# An antibody Fv against a bacterial DNA methyltransferase

The target was a DNA methyltransferase from Pseudomonadota, or possibly one domain of it. The site was a largely helical surface with adjoining loops and a short stretch of strand, rich in arginine and lysine. All structures and outcomes here are model predictions, and experiments might show different effects on binding.

Target sequence: MRDRKLIEFAKQMRREQTEPETRLWLELRAARFQGIKFRRQKVIGPYIADFSSREPMLVIEIDGDTHAGQEAYDRARTAYFEEQGYRVIRFTNRDVLTNMDGVLEQLASFLTPPLPTLSPEGERAL

Starting antibody: VH: EVQLVQSGAEVKKPGESLKISCKASGYTFTGQGMGWVRQMPGKGLEWMGIINPRSSSTRYSPSFQGQVTISADKSISTAYLQWSSLKASDTAMYYCAREDVKYDAFDYWGQGTLVTVSS VL: DIQMTQSPSSLSASVGDRVTITCQASQDIEDLLNWYQQKPGKAPKLLIYDADNLHTGVPSRFSGSGSGTDFTLTISSLQPEDIATYYCQQDDQENPITFGQGTKVEIK

Backbone model:
């Protein structure tokens, strides 16, 4: 059962969406990126994901400047999403605001199943 | 001051092609979505699809996939809806509507383009 | 696809009457529902987004409510200029956008 207060907070966050989030949402909504059905500000357990998809199971987070005191919270939310089976990819506000095409290319690479060959990062078959 | 001005009414025969336009002004064209909505005579509103004018990425309603093409020319802030071969059942009013990214709603609409397809 | 069912399909009311229109979604769409007004011979206009937020310039006699599957548009005191067909529309962000079939409002 979803937490009613968290649902109301998610509604408010959609209305108060930041400029980087707004720009990325334009690219993702209505299945416009590889036919993937993203949602914004979705409640997943005790957290609200910036963007999420169930097929594939993906969370996209846009990180702003954070103080050191928020690092434990951010690690706990990432761990929770990963425990639920989501892959998590993060972009900075700056990348979204200044290099949207690069963000989308990186997202595409993250989602593409790699050939079974060596790769230093998540482009390898998982 | 947001305005969406659509091309004029069309009278066509079955099998002919058609491309209608929606010229946007008063906002950053590439910063918002553009949708197309059909209204058949005496009927309700039907979502046809939407385009992201920045990337040209489109999505169609399942009912319209393969039936029409949605496109945009960002250099002239214009979105298009086109048919390669019109049918009599395509007779309808067609609206373009801006999809506001922040609210996920169609907040401004064009005046409509009436398309009549008859033998 | 998510079906949106409006009730009633039409109604007649007197100036000053409270008018209520309902919209039912075939599955839970949270608060992701919009209302539009289409006056005869005109393009639709956004009235309400996210179930209960008035769009800029919409008179305060209009209000929206509901969540999940059941939603209501209310006109607290019907005016002559409110003669129109009203549509609900869902955008649950995952399914194709759909509109209700419309509710025609007339003055007696």
């Amino acid at each position: 059962m979803r937490d009613r207060k968290l649902i109301e907070f998610a509604k408010q966050m959609r209305r108060e969406q930041t400029e980087p989030e707004t720009r990325l949402w334009l690219e993702l909504r209505a299945a416009r990126f590889q036919g993937i059905k993203f949602r914004r500000q979705k409640v997943i357990g005790p957290y609200i994901a910036d963007f999420s998809s169930r097929e594939p199971m993906l969370v996209i987070e846009i990180d702003g400047d954070t103080h050191a005191g928020q690092e434990a919270y951010d690690r706990a939310r990432t761990a929770y999403f990963e425990e639920q089976g989501y892959r998590v990819i993060r972009f900075t506000n700056r990348d979204v605001l200044t290099n949207m095409d690069g963000v989308l290319e990186q997202l595409a690479s993250f989602l593409t199943p790699p050939l079974p060959t060596l790769s230093p990062e998540g482009e390898r078959a998982l | 001051e947001v305005q969406l001005v659509q091309s004029g009414a069309e009278v066509k025969k079955p099998g002919e092609s058609l491309k209608i336009s929606c010229k946007a002004s008063g906002y950053t064209f590439t910063g918002q979505g553009m949708g197309w909505v059909r209204q058949m005579p005496g009927k309700g509103l039907e979502w046809m699809g939407i385009i992201n004018p920045r990337s040209s990425s489109t999505r169609y309603s399942p009912s319209f996939q393969g039936q029409v093409t949605i496109s945009a020319d960002k250099s002239i802030s214009t979105a298009y809806l086109q048919w390669s071969s019109l049918k009599a059942s395509d007779t309808a009013m067609y609206y373009c509507a801006r999809e506001d990214v922040k609210y996920d709603a169609f907040d401004y609409w064009g005046q409509g383009t009436l398309v009549t397809v008859s033998s | 696809d998510i079906q949106m069912t409006q009730s009633p399909s039409s109604l007649s009311a007197s100036v000053g009457d409270r008018v209520t229109i309902t919209c039912q979604a075939s599955q839970d769409i949270e608060d992701l529902l919009n209302w539009y007004q289409q006056k005869p011979g005109k393009a639709p206009k956004l009235l309400i987004y996210d179930a209960d937020n008035l769009h800029t310039g919409v008179p305060s006699r209009f209000s929206g409510s509901g969540s999940g599957t059941d939603f209501t548009l209310t006109i607290s005191s019907l005016q002559p200029e409110d003669i129109a067909t009203y549509y609900c529309q869902q955008d649950d962000q995952e399914n194709p956008i759909t509109f209700g079939q419309g509710t025609k409002v007339e003055i007696k």

Numbering runs sequentially along each chain and follows no antibody scheme. Binder residues are marked VH or VL, and unmarked residues belong to the target. Each variant carried one swap and was compared with the incumbent, the best design up to that point, which at first was the starting antibody.

## CDR-H2 and CDR-L3

The first swap was VH N52Q. The asparagine, in CDR-H2, lay against L26 and R32 and made a hydrogen bond to E27. The calculation strongly disfavored the variant. It found no reliable pose, so there were no new contacts to inspect. Glutamine keeps the amide but adds a methylene, which may have carried that group past the point where it could pair with E27.

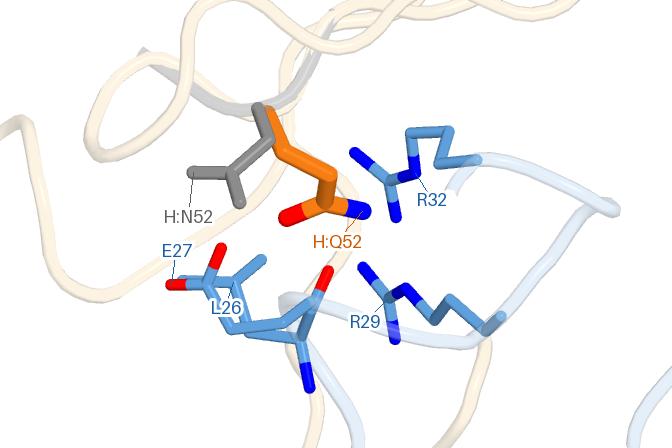
VH N52Q laid onto the earlier pose near L26, E27, R29 and R32, with the old side chain gray, the new one orange and target residues blue. These views use one predicted model apiece and draw its polar contacts as dashes; the discussion ignores those that don't recur across predictions.

In CDR-L3, VL Q93G removed a side chain that rested on W25 and R39 and hydrogen-bonded to the backbone of R40. The calculation had no real preference, and the incumbent stayed. The glycine formed a backbone-to-backbone hydrogen bond with A30, while VH I50 lost contact with R32. The new bond may have offset the losses, or the glutamine may have contributed less than its contacts suggested.

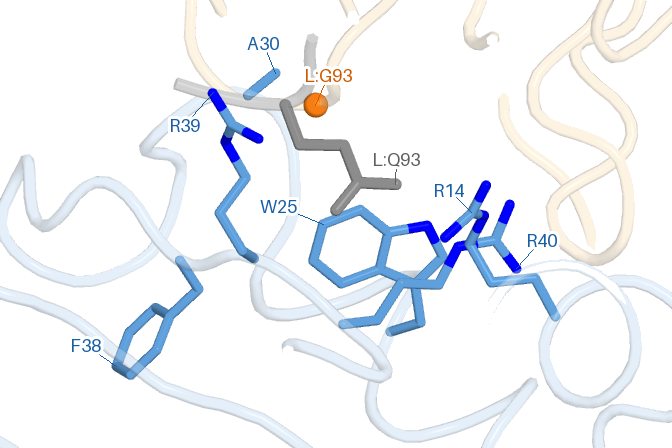
VL Q93G with target residues R14, W25, A30, F38, R39 and R40.

VH R54Y replaced a CDR-H2 arginine that lay along E27 and formed salt bridges with both E27 and D101. This variant was heavily disfavored and could not be placed with confidence. E27 and D101 make an acidic patch on an otherwise basic site, and a neutral tyrosine probably could not stand in for the positive charge that had paired with them.

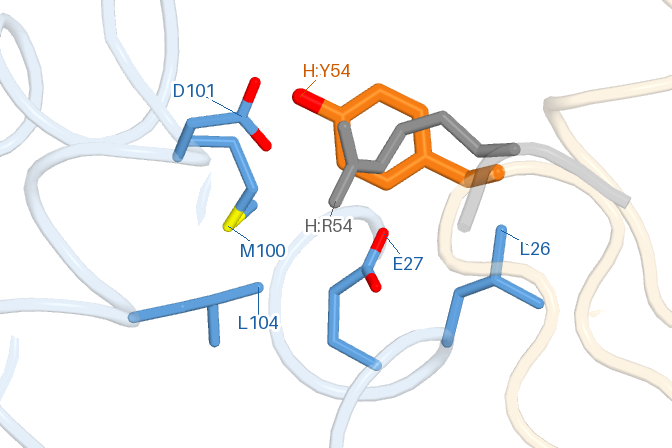
VH R54Y laid onto the earlier pose beside L26, E27, M100, D101 and L104.

VH I50R, also in CDR-H2, changed an isoleucine that sat against R32. The calculation came down firmly against it and produced no trustworthy pose. A long cationic side chain beside R32, with R29 nearby, would be expected to bring both repulsion and crowding.

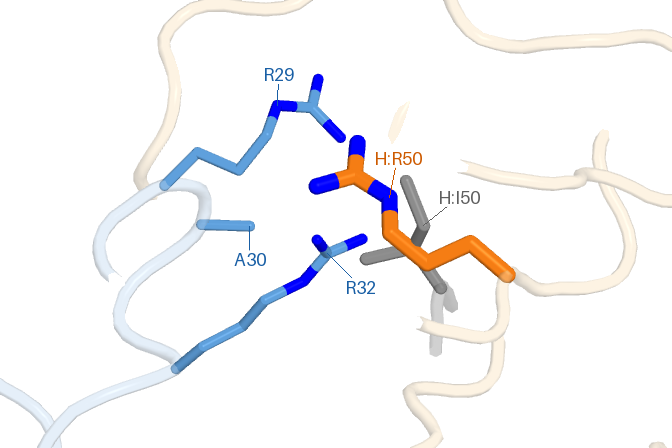
VH I50R with target residues R29, A30 and R32.

## CDR-H3 and the face around W25

VH D104Y altered an aspartate in CDR-H3 that touched W25, hydrogen-bonded to it, and formed salt bridges with R29 and R40. The variant was disfavored by a wide margin, and its position on the target was left uncertain. A small carboxylate suits a spot between arginines, and tyrosine probably failed to replace it because it removed the charge while adding bulk.

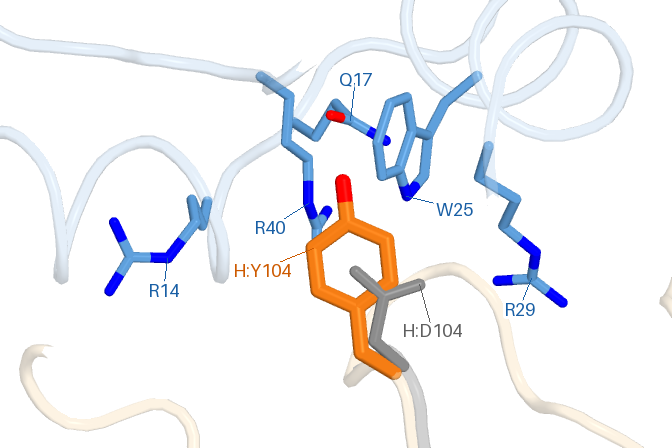
VH D104Y laid onto the earlier pose among R14, Q17, W25, R29 and R40.

In the same loop, VH V101I enlarged a valine that nestled against T22, W25, L26 and R29. It was neither favored nor disfavored, so the valine remained. Isoleucine touched the same residues, and its backbone gained a hydrogen bond to R40. This partly hydrophobic surface apparently had room for an extra carbon but offered little reward for it.

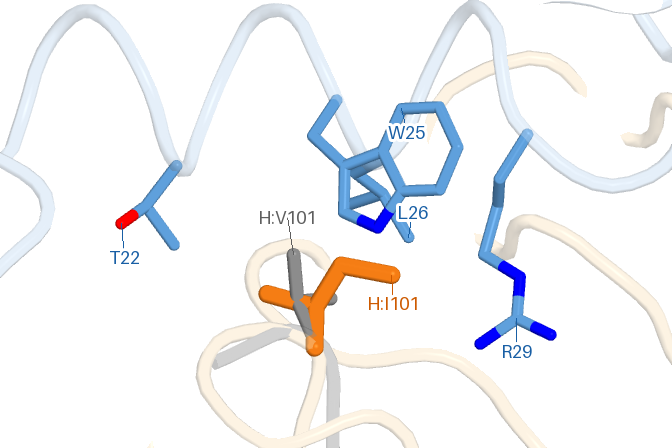
VH V101I against T22, W25, L26 and R29.

## Acidic and amide side chains across the site

VL E30L changed a CDR-L1 glutamate that formed salt bridges with R2 and R39. The calculation disfavored this swap. Leucine made contact with R2, but both salt bridges were gone. Nonpolar contact with an arginine seemed a poor trade for charge pairing here.

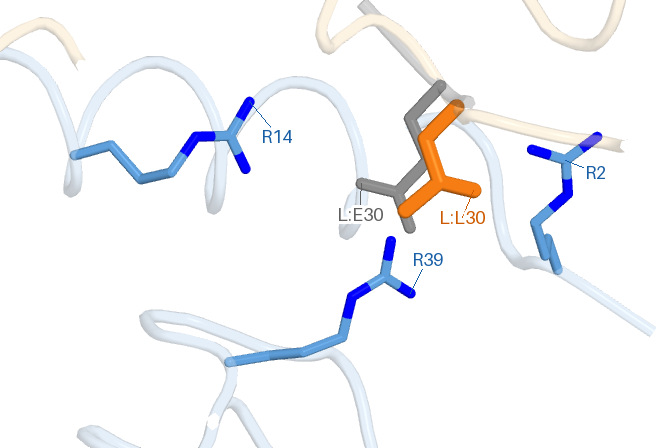
VL E30L with target residues R2, R14 and R39.

VH N52D returned to the asparagine between L26, E27 and R32, this time keeping its size and making it acidic. The variant was sharply disfavored, with no dependable pose. Aspartate lacks the amide's hydrogen-bond donor and would put a negative charge beside E27. Taken with the glutamine result, this suggested that the position needed both the short reach and the neutral amide of asparagine.

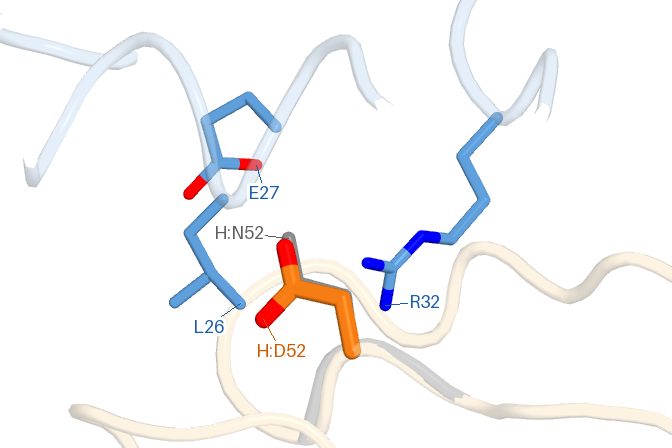
VH N52D laid onto the earlier pose near L26, E27 and R32.

VH D104W put a tryptophan in place of the aspartate that engaged W25, R29 and R40. The calculation strongly disfavored it and again settled on no convincing complex. Aromatic rings can stack against arginine, but neither ring tried here substituted for the carboxylate. Since both swaps changed charge and size together, the two effects could not be separated.

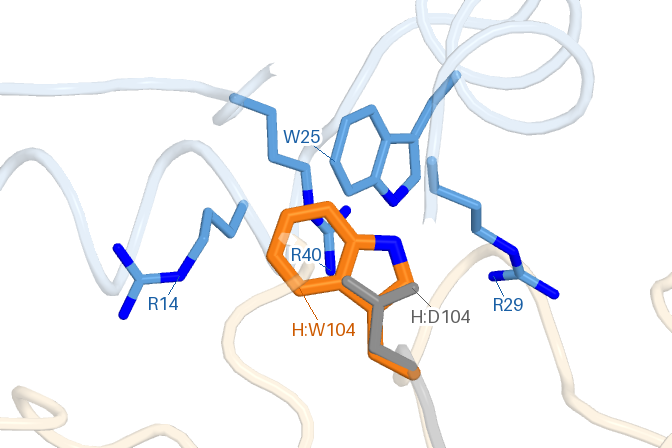
VH D104W laid onto the earlier pose among R14, W25, R29 and R40.

VL D92N neutralized a CDR-L3 aspartate that only grazed R39. The calculation was indifferent, and the incumbent was kept. The asparagine made a hydrogen bond to R39 through its backbone, which needs no particular side chain. The charge at this peripheral position probably mattered little.

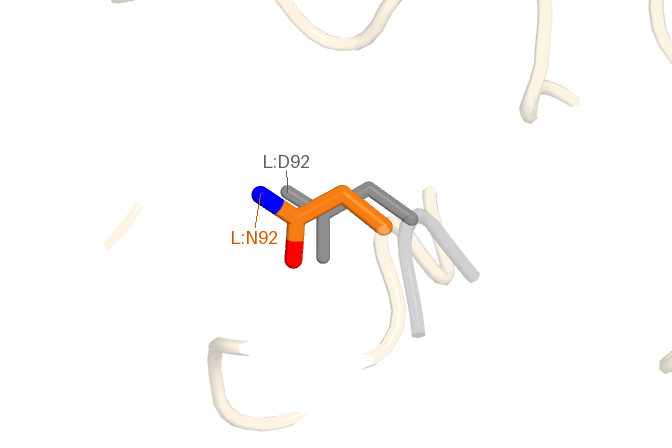
VL D92N, with no target residue close enough to be drawn.

## The helix bearing K11 and R14, and the contact with R29

VL D31F replaced a CDR-L1 aspartate that lay against K11 and formed salt bridges with K11 and R14. The calculation strongly favored this variant, and it became the incumbent. The phenylalanine spread across I7, A10, K11 and R14. Elsewhere, the backbone of VH Y103 gained a hydrogen bond to R14, and VL D52 came close to the like-charged E8. The salt bridge from VL E30 to R2 was lost, as was the bond from VL Q93 to the R40 backbone.

The likely explanation was that I7, A10 and the aliphatic stems of K11 and R14 formed a nonpolar patch on the helix. Covering it with a ring may have been worth more than the salt bridges, which often contribute little when exposed to water.

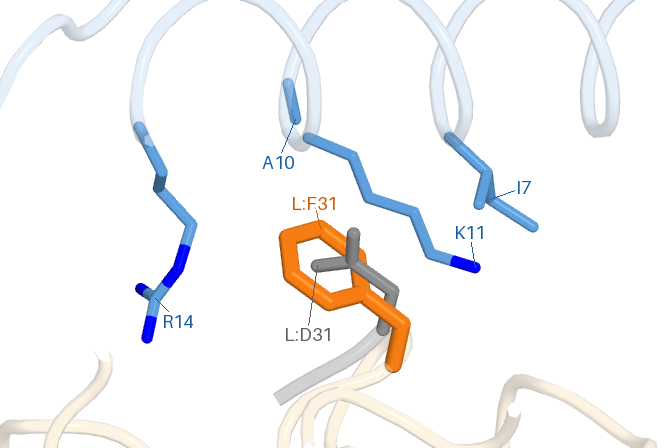
VL D31F against I7, A10, K11 and R14.

On that new background, VH E99D shortened a CDR-H3 glutamate that touched R29 and formed a salt bridge with it. The swap was favored, and the incumbent now carried both VL D31F and VH E99D. Aspartate kept the same interactions with R29. VH R59 gained a hydrogen bond to the A30 backbone, while VL Q93 regained its contact with R39 and its bond to the R40 backbone. Hydrogen bonds from VH K102 to the R15 backbone and from the VH Y103 backbone to R14 disappeared. The local contacts did not explain the gain, though the shorter acid may have let neighboring loops settle closer.

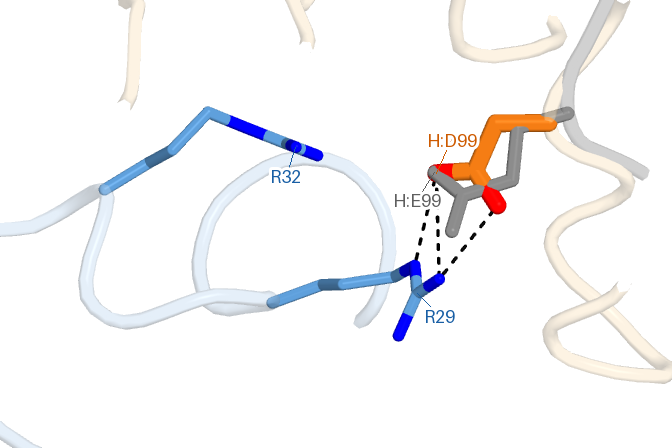
VH E99D with target residues R29 and R32.

## CDR-L2

VL D50Q removed the charge from an aspartate that, in the incumbent, formed a salt bridge with R14. This variant was strongly disfavored and was dropped. The glutamine merely brushed K11, R14 and R40. VH D104 also lost its salt bridge to R14 and its close fit against R29, and VH R59 no longer rested on A31. New backbone hydrogen bonds from VH D99 to R29 and from VH V101 to R40, along with contact between VH V101 and R29, did not compensate. VL D50 may have held R14 where VH D104 could also reach it.

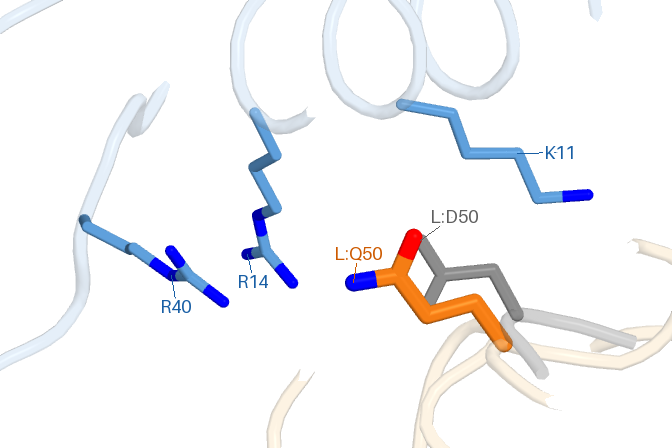
VL D50Q near K11, R14 and R40.

VL N53T changed an asparagine that by then had only slight contact with K11 and R15. The calculation rated it about level with the incumbent, which stayed. Threonine hydrogen-bonded to R15, and the backbone of VL D50 gained a bond to K11. These bonds at the rim probably did little more than replace bonds to water.

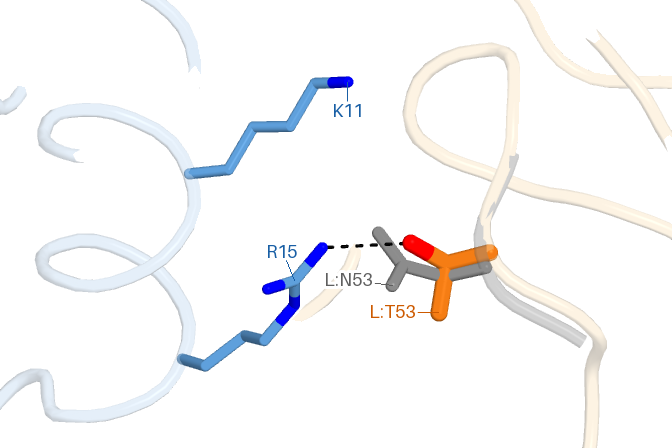
VL N53T beside K11 and R15.

## What the target wants from a binder

The best design was the starting antibody with VL D31F and VH E99D. The calculation favored it by a wide margin over the start, although its predicted interface was only moderately confident.

Final antibody: VH: EVQLVQSGAEVKKPGESLKISCKASGYTFTGQGMGWVRQMPGKGLEWMGIINPRSSSTRYSPSFQGQVTISADKSISTAYLQWSSLKASDTAMYYCARDDVKYDAFDYWGQGTLVTVSS VL: DIQMTQSPSSLSASVGDRVTITCQASQDIEFLLNWYQQKPGKAPKLLIYDADNLHTGVPSRFSGSGSGTDFTLTISSLQPEDIATYYCQQDDQENPITFGQGTKVEIK

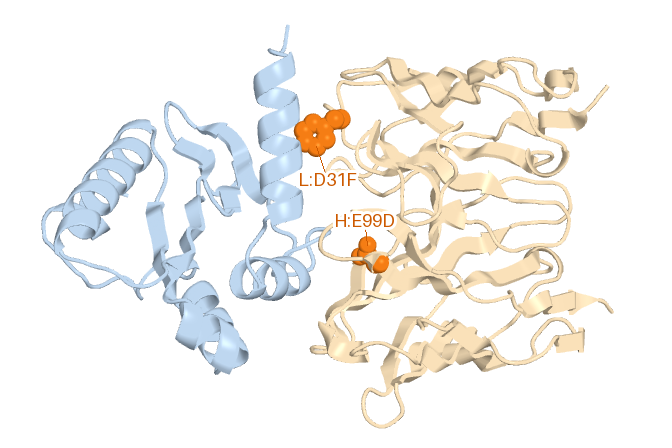
The whole final complex, with the target pale blue, the binder pale orange and the side chains that differ from the start shown as orange spheres.

The predictions favored acids aimed at the target's arginines: VH D104 among R14, R29 and R40, VL D50 at R14, a short aspartate at VH 99 for R29, and VL E30 toward R39. They also favored an aromatic ring at VL 31, lying over I7 and the stems of K11 and R14, so a basic neighbor did not always call for an acid. In CDR-H2 they preferred to keep arginine at VH 54 for E27 and D101, asparagine at VH 52 for E27, and the nonpolar isoleucine at VH 50 against R32.

Either valine or isoleucine served at VH 101, over W25 and L26, and the swaps tried at VL 53, VL 92 and VL 93 made little computed difference. The predictions argued against large aromatics at VH 104, a positive charge at VH 50, a longer or acidic residue at VH 52, and neutral replacements for VH R54, VL E30 or VL D50.